Engineer: The starting design is a 71-residue helical minibinder against the gammaproteobacterial UPF0301 protein IMCC3135_06080.

Target: MNLTHHFLLSMPQMQDTDFRDSVVYILEHGDNGAYGVIINQELGMNLGGVFSQMSIPCEDPMINEQSVLRGGPVDEGHGMVLHMPGPRFDITREFPGGVALSSSRDVLEALANSEPPETHLTLLGHAGWVPGQLEMEIAENSWLTSPADIQTIFHTPLADRRKAVGHLLGIDIGQIVGHSGRA

Starting binder: MEELSFDEAEEKVKKAFEEFKKALKEGDIDKARKILKDLFDELGDEEYIDYFPFYFVMMRIRLEKFLKEKQ

Here is the predicted structure of the unmutated complex.
């Protein structure tokens, strides 16, 4: 099982409050476990606040108002910009699914000076699974899985991302209650 | 600074961030400020801040939030 470049959609029975009602993008899944980010949880912080703390000038309100997301419970001080590959920054990692993560000051400067593209997300923290853990959680029906797409990652509004992933699967995620036509 | 690897610098920043959060949770703003100051002194004017900007951003934002709620 390799879920690199897949979404995880939390099932209603998800008990872990970090992942309840979440959509997770899996950046890498293999023999060493899995690494991903939640893409539909806001922190109540925007890029303008980040730029201000770094003394990075940005006067574009569309850029400054972009939300910083909660990427997961692991390493919550570690910020990352998820973006399309090609541009390289002082700290950049490219992933097999055709995306990149960058985390140094220079990527923040690039964001402040670019058009307000929906081709990037800024996140704090991540999600991780030890070897076998994600497979076990799927076997226990904690997650539905779908191949990921760039549109949902970068261009779908945060509040619509669960619905969008449900649509990729041909389902209404709000209707999944875990029964065979009876309550 | 002459001998820190990126891994060593990142670990120091991570540790300082956790201690900073704990100090603010305890309401000890003087300790939180000292942790941040000591981290800057330890890293010096090295470009480590430019490699790990978000930890410093988060410490500053949390400190500002704490001061506003005290008002």

How does it sit?

Analyst: Binder helix 4 supplies most of the interface, with P53, F54, V57, M58 and I61 covering a largely nonpolar patch that includes target M45, V50, M54, L108 and L124. Around it, binder K14 and Y55 engage target D75, D50 meets R105, and Y51 rests on D90 and I91. All structures and binding outcomes here are computed, not measured.

Engineer: Which way would F54L with Y55F move binding?

Analyst: Sharply downward, by prediction, with no reliable placement on the target. In the parent, F54 nestles against target G79, L108, T122 and L124. Leucine offers less surface, and phenylalanine lacks the hydroxyl Y55 can offer target D75. Either loss could matter.

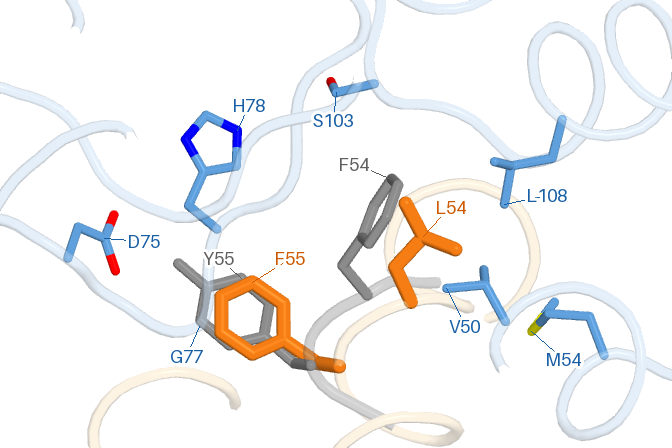
F54L and Y55F overlaid on the parent's pose near target D75 and L108, with old side chains gray, new ones orange and target residues blue. These views use one predicted model apiece and draw its polar contacts as dashes; some don't hold up in repeat predictions, and the text doesn't count them.

Engineer: What would you anticipate from F54Y with E64W?

Analyst: A steep predicted decline, without a dependable pose. Tyrosine may push a hydroxyl into greasy surroundings, while bulky tryptophan replaces E64, which hydrogen-bonds to target Q53.

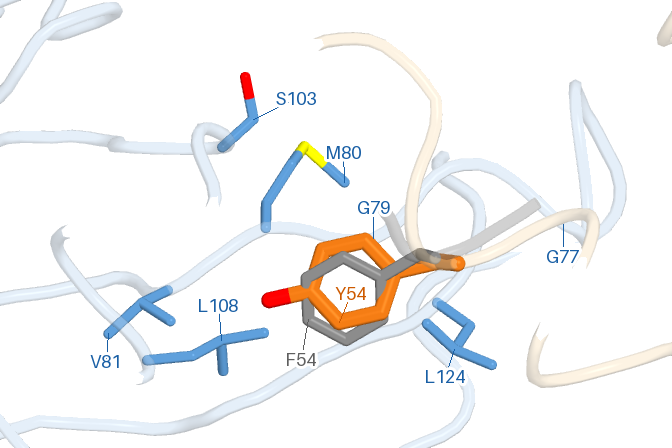
F54Y near target G79, L108 and L124.

Engineer: Do Y51W, F54M and V57Q improve the fit?

Analyst: No, predicted binding is far worse, and the placement is uncertain. Position 51 grows, flexible methionine replaces the flat ring at 54, and a polar amide replaces the valine lying on target V50, Q53 and M54. Their effects cannot be separated.

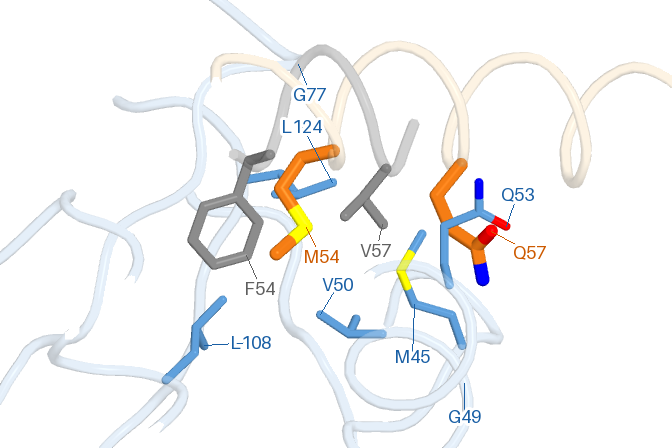
F54M and V57Q near target V50, Q53 and L124.

Engineer: Where would F52L with F54Q take binding?

Analyst: Far downward in the model, which finds no convincing complex. F52 has no consistent target contact, whereas glutamine at 54 would bring polar atoms into the nonpolar patch. F54 looks important, though none of these mutants changes it alone. The starting design remains the parent.

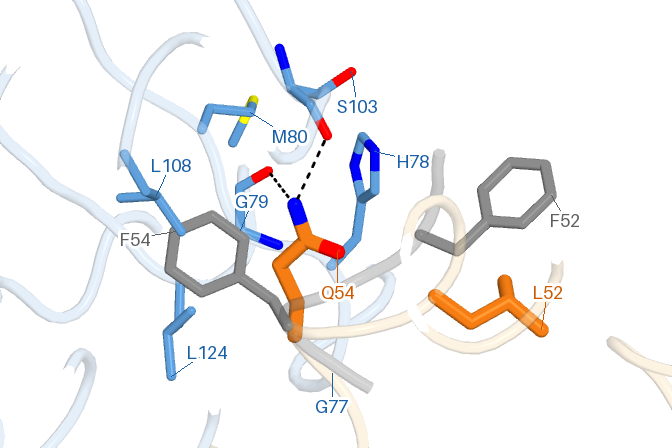
F54Q and F52L with target G79, L108 and L124.

Engineer: What do you expect of K34E with R60N?

Analyst: A predicted improvement, so this becomes the parent. Position 34 stays off the interface. R60 lies against target Q53 and hydrogen-bonds to its backbone, while the shorter asparagine only grazes it. Binder K14 adds packing to its salt bridge with target D75, but the contacts do not clearly explain the gain.

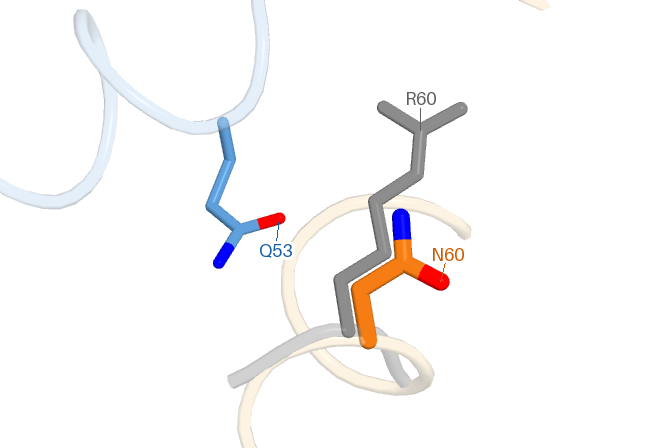
R60N beside target Q53.

Engineer: Do K25E and I61F make a better match?

Analyst: No, predicted binding worsens, so the parent stays. Position 25 is away from the target. I61 touches target Q53, but phenylalanine lies on G44 and M45 instead. Binder M58 shifts from target M45 to L43, and F54 and V57 gain contacts. The ring may disturb packing that already fits.

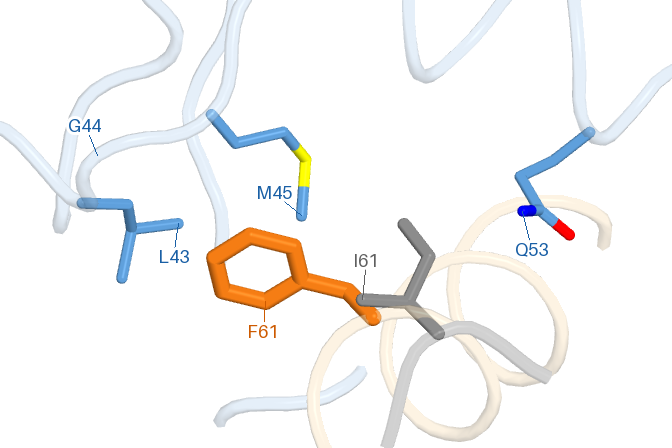
I61F near target G44, M45 and Q53.

Engineer: In what direction, if any, would K21H with E64D move binding?

Analyst: It is predicted to stay about level, and the parent is retained. Histidine gives up K21's salt bridge with target E76, and the shorter aspartate hardly reaches Q53, losing E64's hydrogen bond. Neither link seems essential.

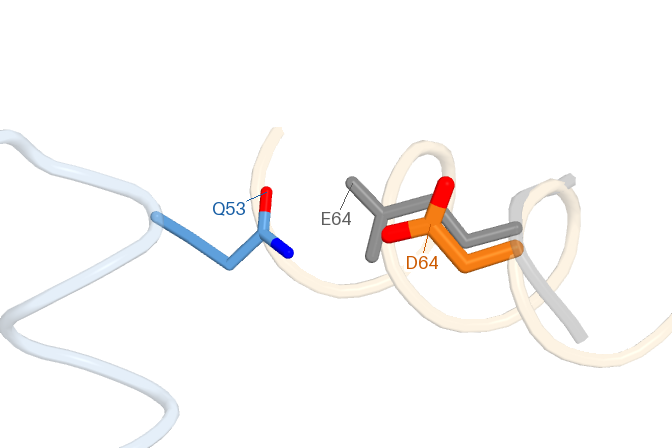
E64D beside target Q53.

Engineer: What outcome would E3K, K14R and I61Y bring?

Analyst: A predicted decline, so none is kept. Position 3 stays clear of the target, and arginine preserves K14's packing and salt bridge with target D75. Tyrosine at 61 trades target Q53 for M45, and binder M58 picks up L43. The resemblance to I61F suggests a ring suits this position poorly.

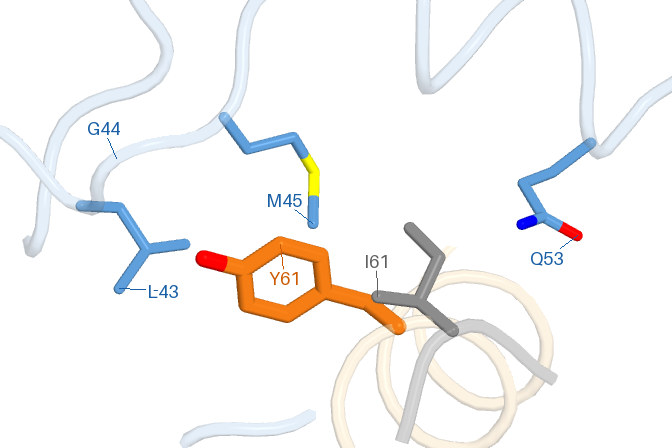
I61Y near target L43, M45 and Q53.

Engineer: Do F52L and N60A improve complementarity?

Analyst: No, modelled binding is much worse, with no trustworthy pose. In the parent, F52 only brushes target I91 and N60 brushes Q53, so contacts explain little. F52 might support the loop leading into helix 4, but alanine's lack of a polar group could also matter.

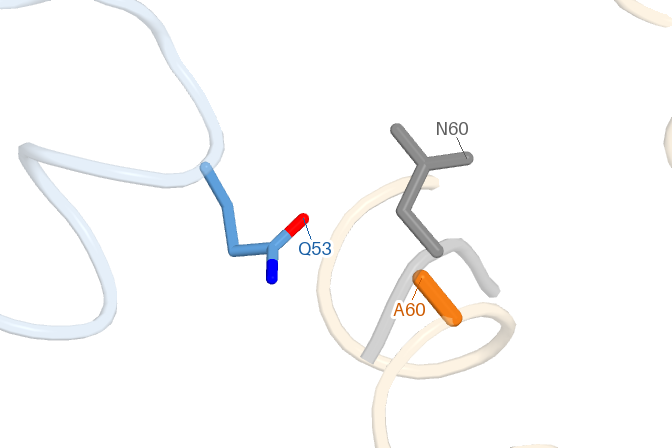
N60A beside target Q53.

Engineer: Which way does binding go with F17L and D50L?

Analyst: Steeply downward, the model predicts, and it cannot place the binder with assurance. F17 covers target E76 and G77, where glycine lets a flat ring lie close. D50 packs against target R105 and forms a backbone hydrogen bond with it. Leucine could keep that bond, but removes a negative charge beside the arginine.

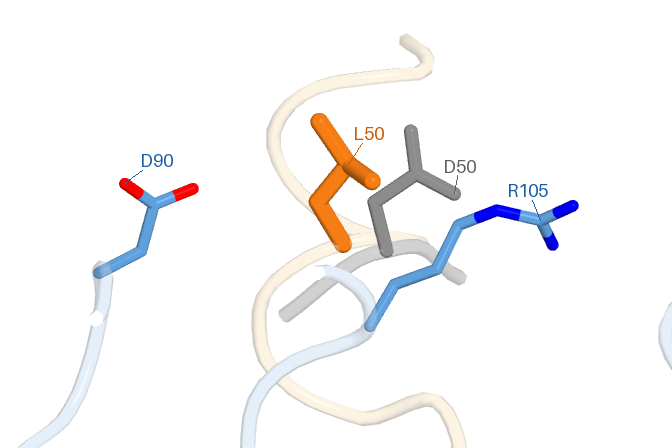
D50L near target D90 and R105.

Engineer: What would you anticipate from E10K with F52W?

Analyst: A large predicted decline, with the pose left in doubt. E10 only skims target H78, as F52 does I91, so the cause is unclear. Both enlarging and shrinking F52 accompany large losses, which hints at a shaping role, though other changes always come with it.

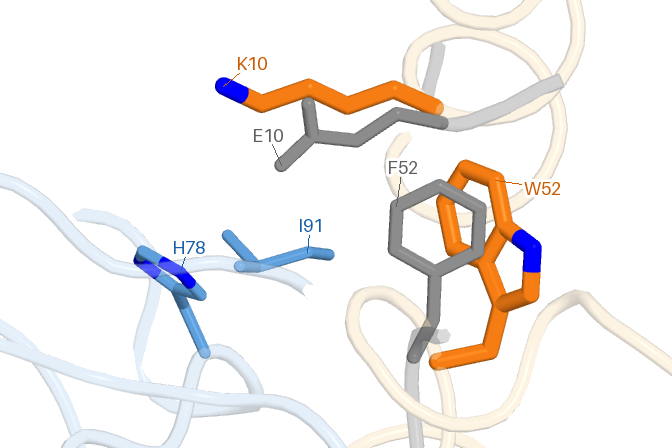
E10K and F52W overlaid on the parent's pose near target H78 and I91.

Engineer: Do F6W and E64L fit the target better?

Analyst: No, predicted binding falls a long way, and no credible pose emerges. Tryptophan may crowd the spot where F6 meets target I91. Leucine cannot hydrogen-bond to target Q53, but the E64D mutant tolerates losing that bond, so polarity at 64 may matter more. The K34E and R60N mutant is still the parent.

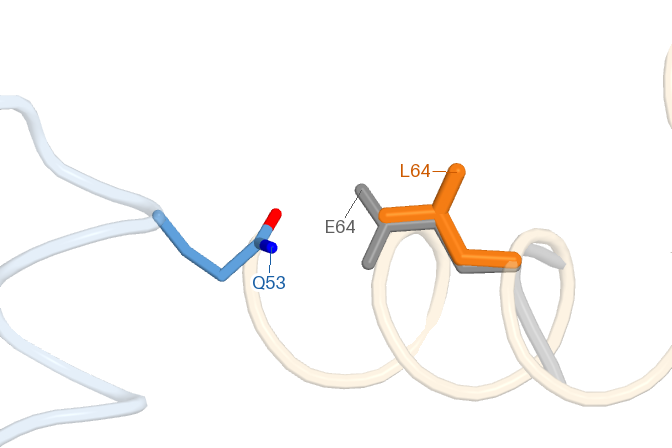
E64L beside target Q53.

Engineer: How would E2K, Y51K and K70N shift binding?

Analyst: Upward, by prediction, and all three carry forward. Y51 packs against target D90 and I91. Lysine keeps the I91 contact, plausibly through its hydrocarbon stem, and adds a salt bridge to D90. Positions 2 and 70 stay off the target, making Y51K the likeliest contributor, though it is not isolated.

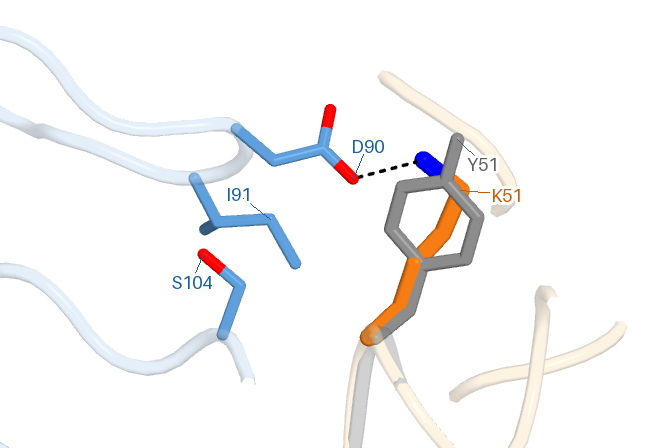
Y51K near target D90, I91 and S104.

Engineer: What do you expect from G27N, F40E and D41E?

Analyst: Essentially no predicted difference, so the parent stands. None of these positions holds a lasting target contact before or after. Binder F54 loses contact with target V50, at no evident cost.

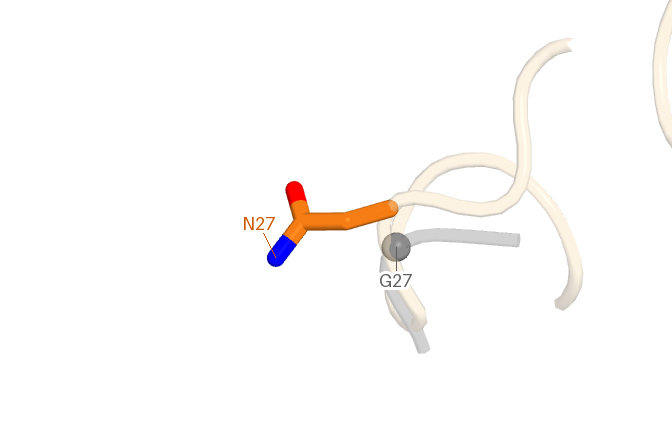
G27N, with no target residue close enough to draw.

Engineer: Do I49K and R62L improve the match?

Analyst: Yes, predicted binding improves, and this becomes the parent. I49 is off the target, while lysine lightly touches target M54 and R105. Leucine drops R62's faint contact with target E76. Binder P53 gains target S103 and R105, and F56 gains M54, while D50 stops packing on R105 and F54 leaves V50. The start of helix 4 may seat better, though neither change can be credited alone.

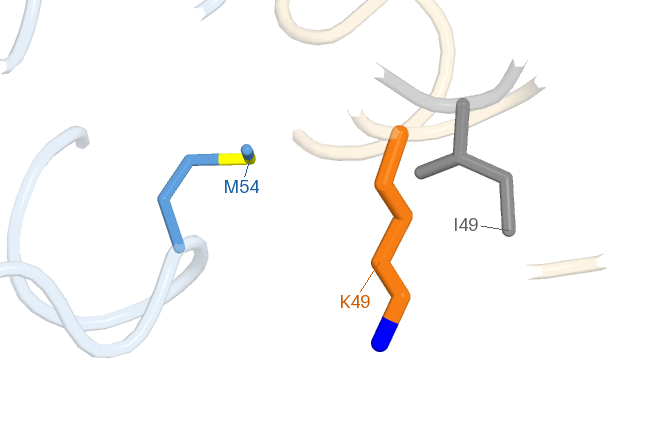
I49K near target M54.

Engineer: Which design is best overall?

Analyst: That last mutant, with a confidently modelled interface and far better predicted binding than the start. It carries E2K, K34E, I49K, Y51K, R60N, R62L and K70N.

Final binder: MKELSFDEAEEKVKKAFEEFKKALKEGDIDKAREILKDLFDELGDEEYKDKFPFYFVMMNILLEKFLKENQ

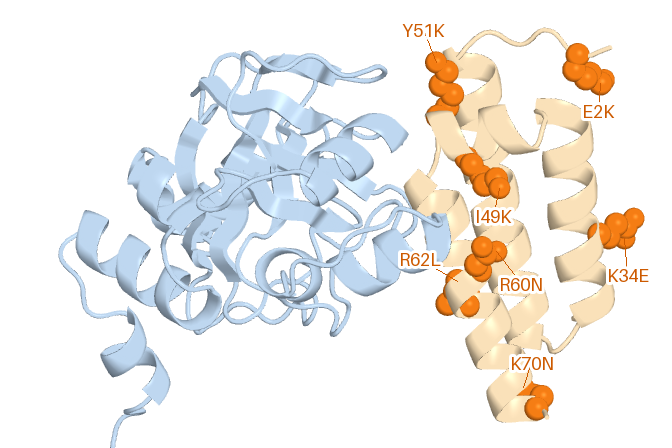
The final complex, target pale blue and binder pale orange, with side chains that differ from the start as orange spheres.

Engineer: What does this target want from a binder?

Analyst: The predictions favor a nonpolar helical face: phenylalanine at 54 against target L108 and L124, with P53, F56, V57, M58 and a branched I61 spanning the patch around target M45 and M54. They favor lysines at 14 and 51 facing target D75 and D90, Y55 hydrogen-bonded to D75, and F17 over target G77. Polar N60 and E64 both hydrogen-bond to target Q53 in the final model, and D50 keeps its backbone bond to R105.

They argue against replacing F54 or F52, putting rings at 61, or making 60 or 64 nonpolar. Each warning rests on combined changes, so the blame on any single position remains an inference.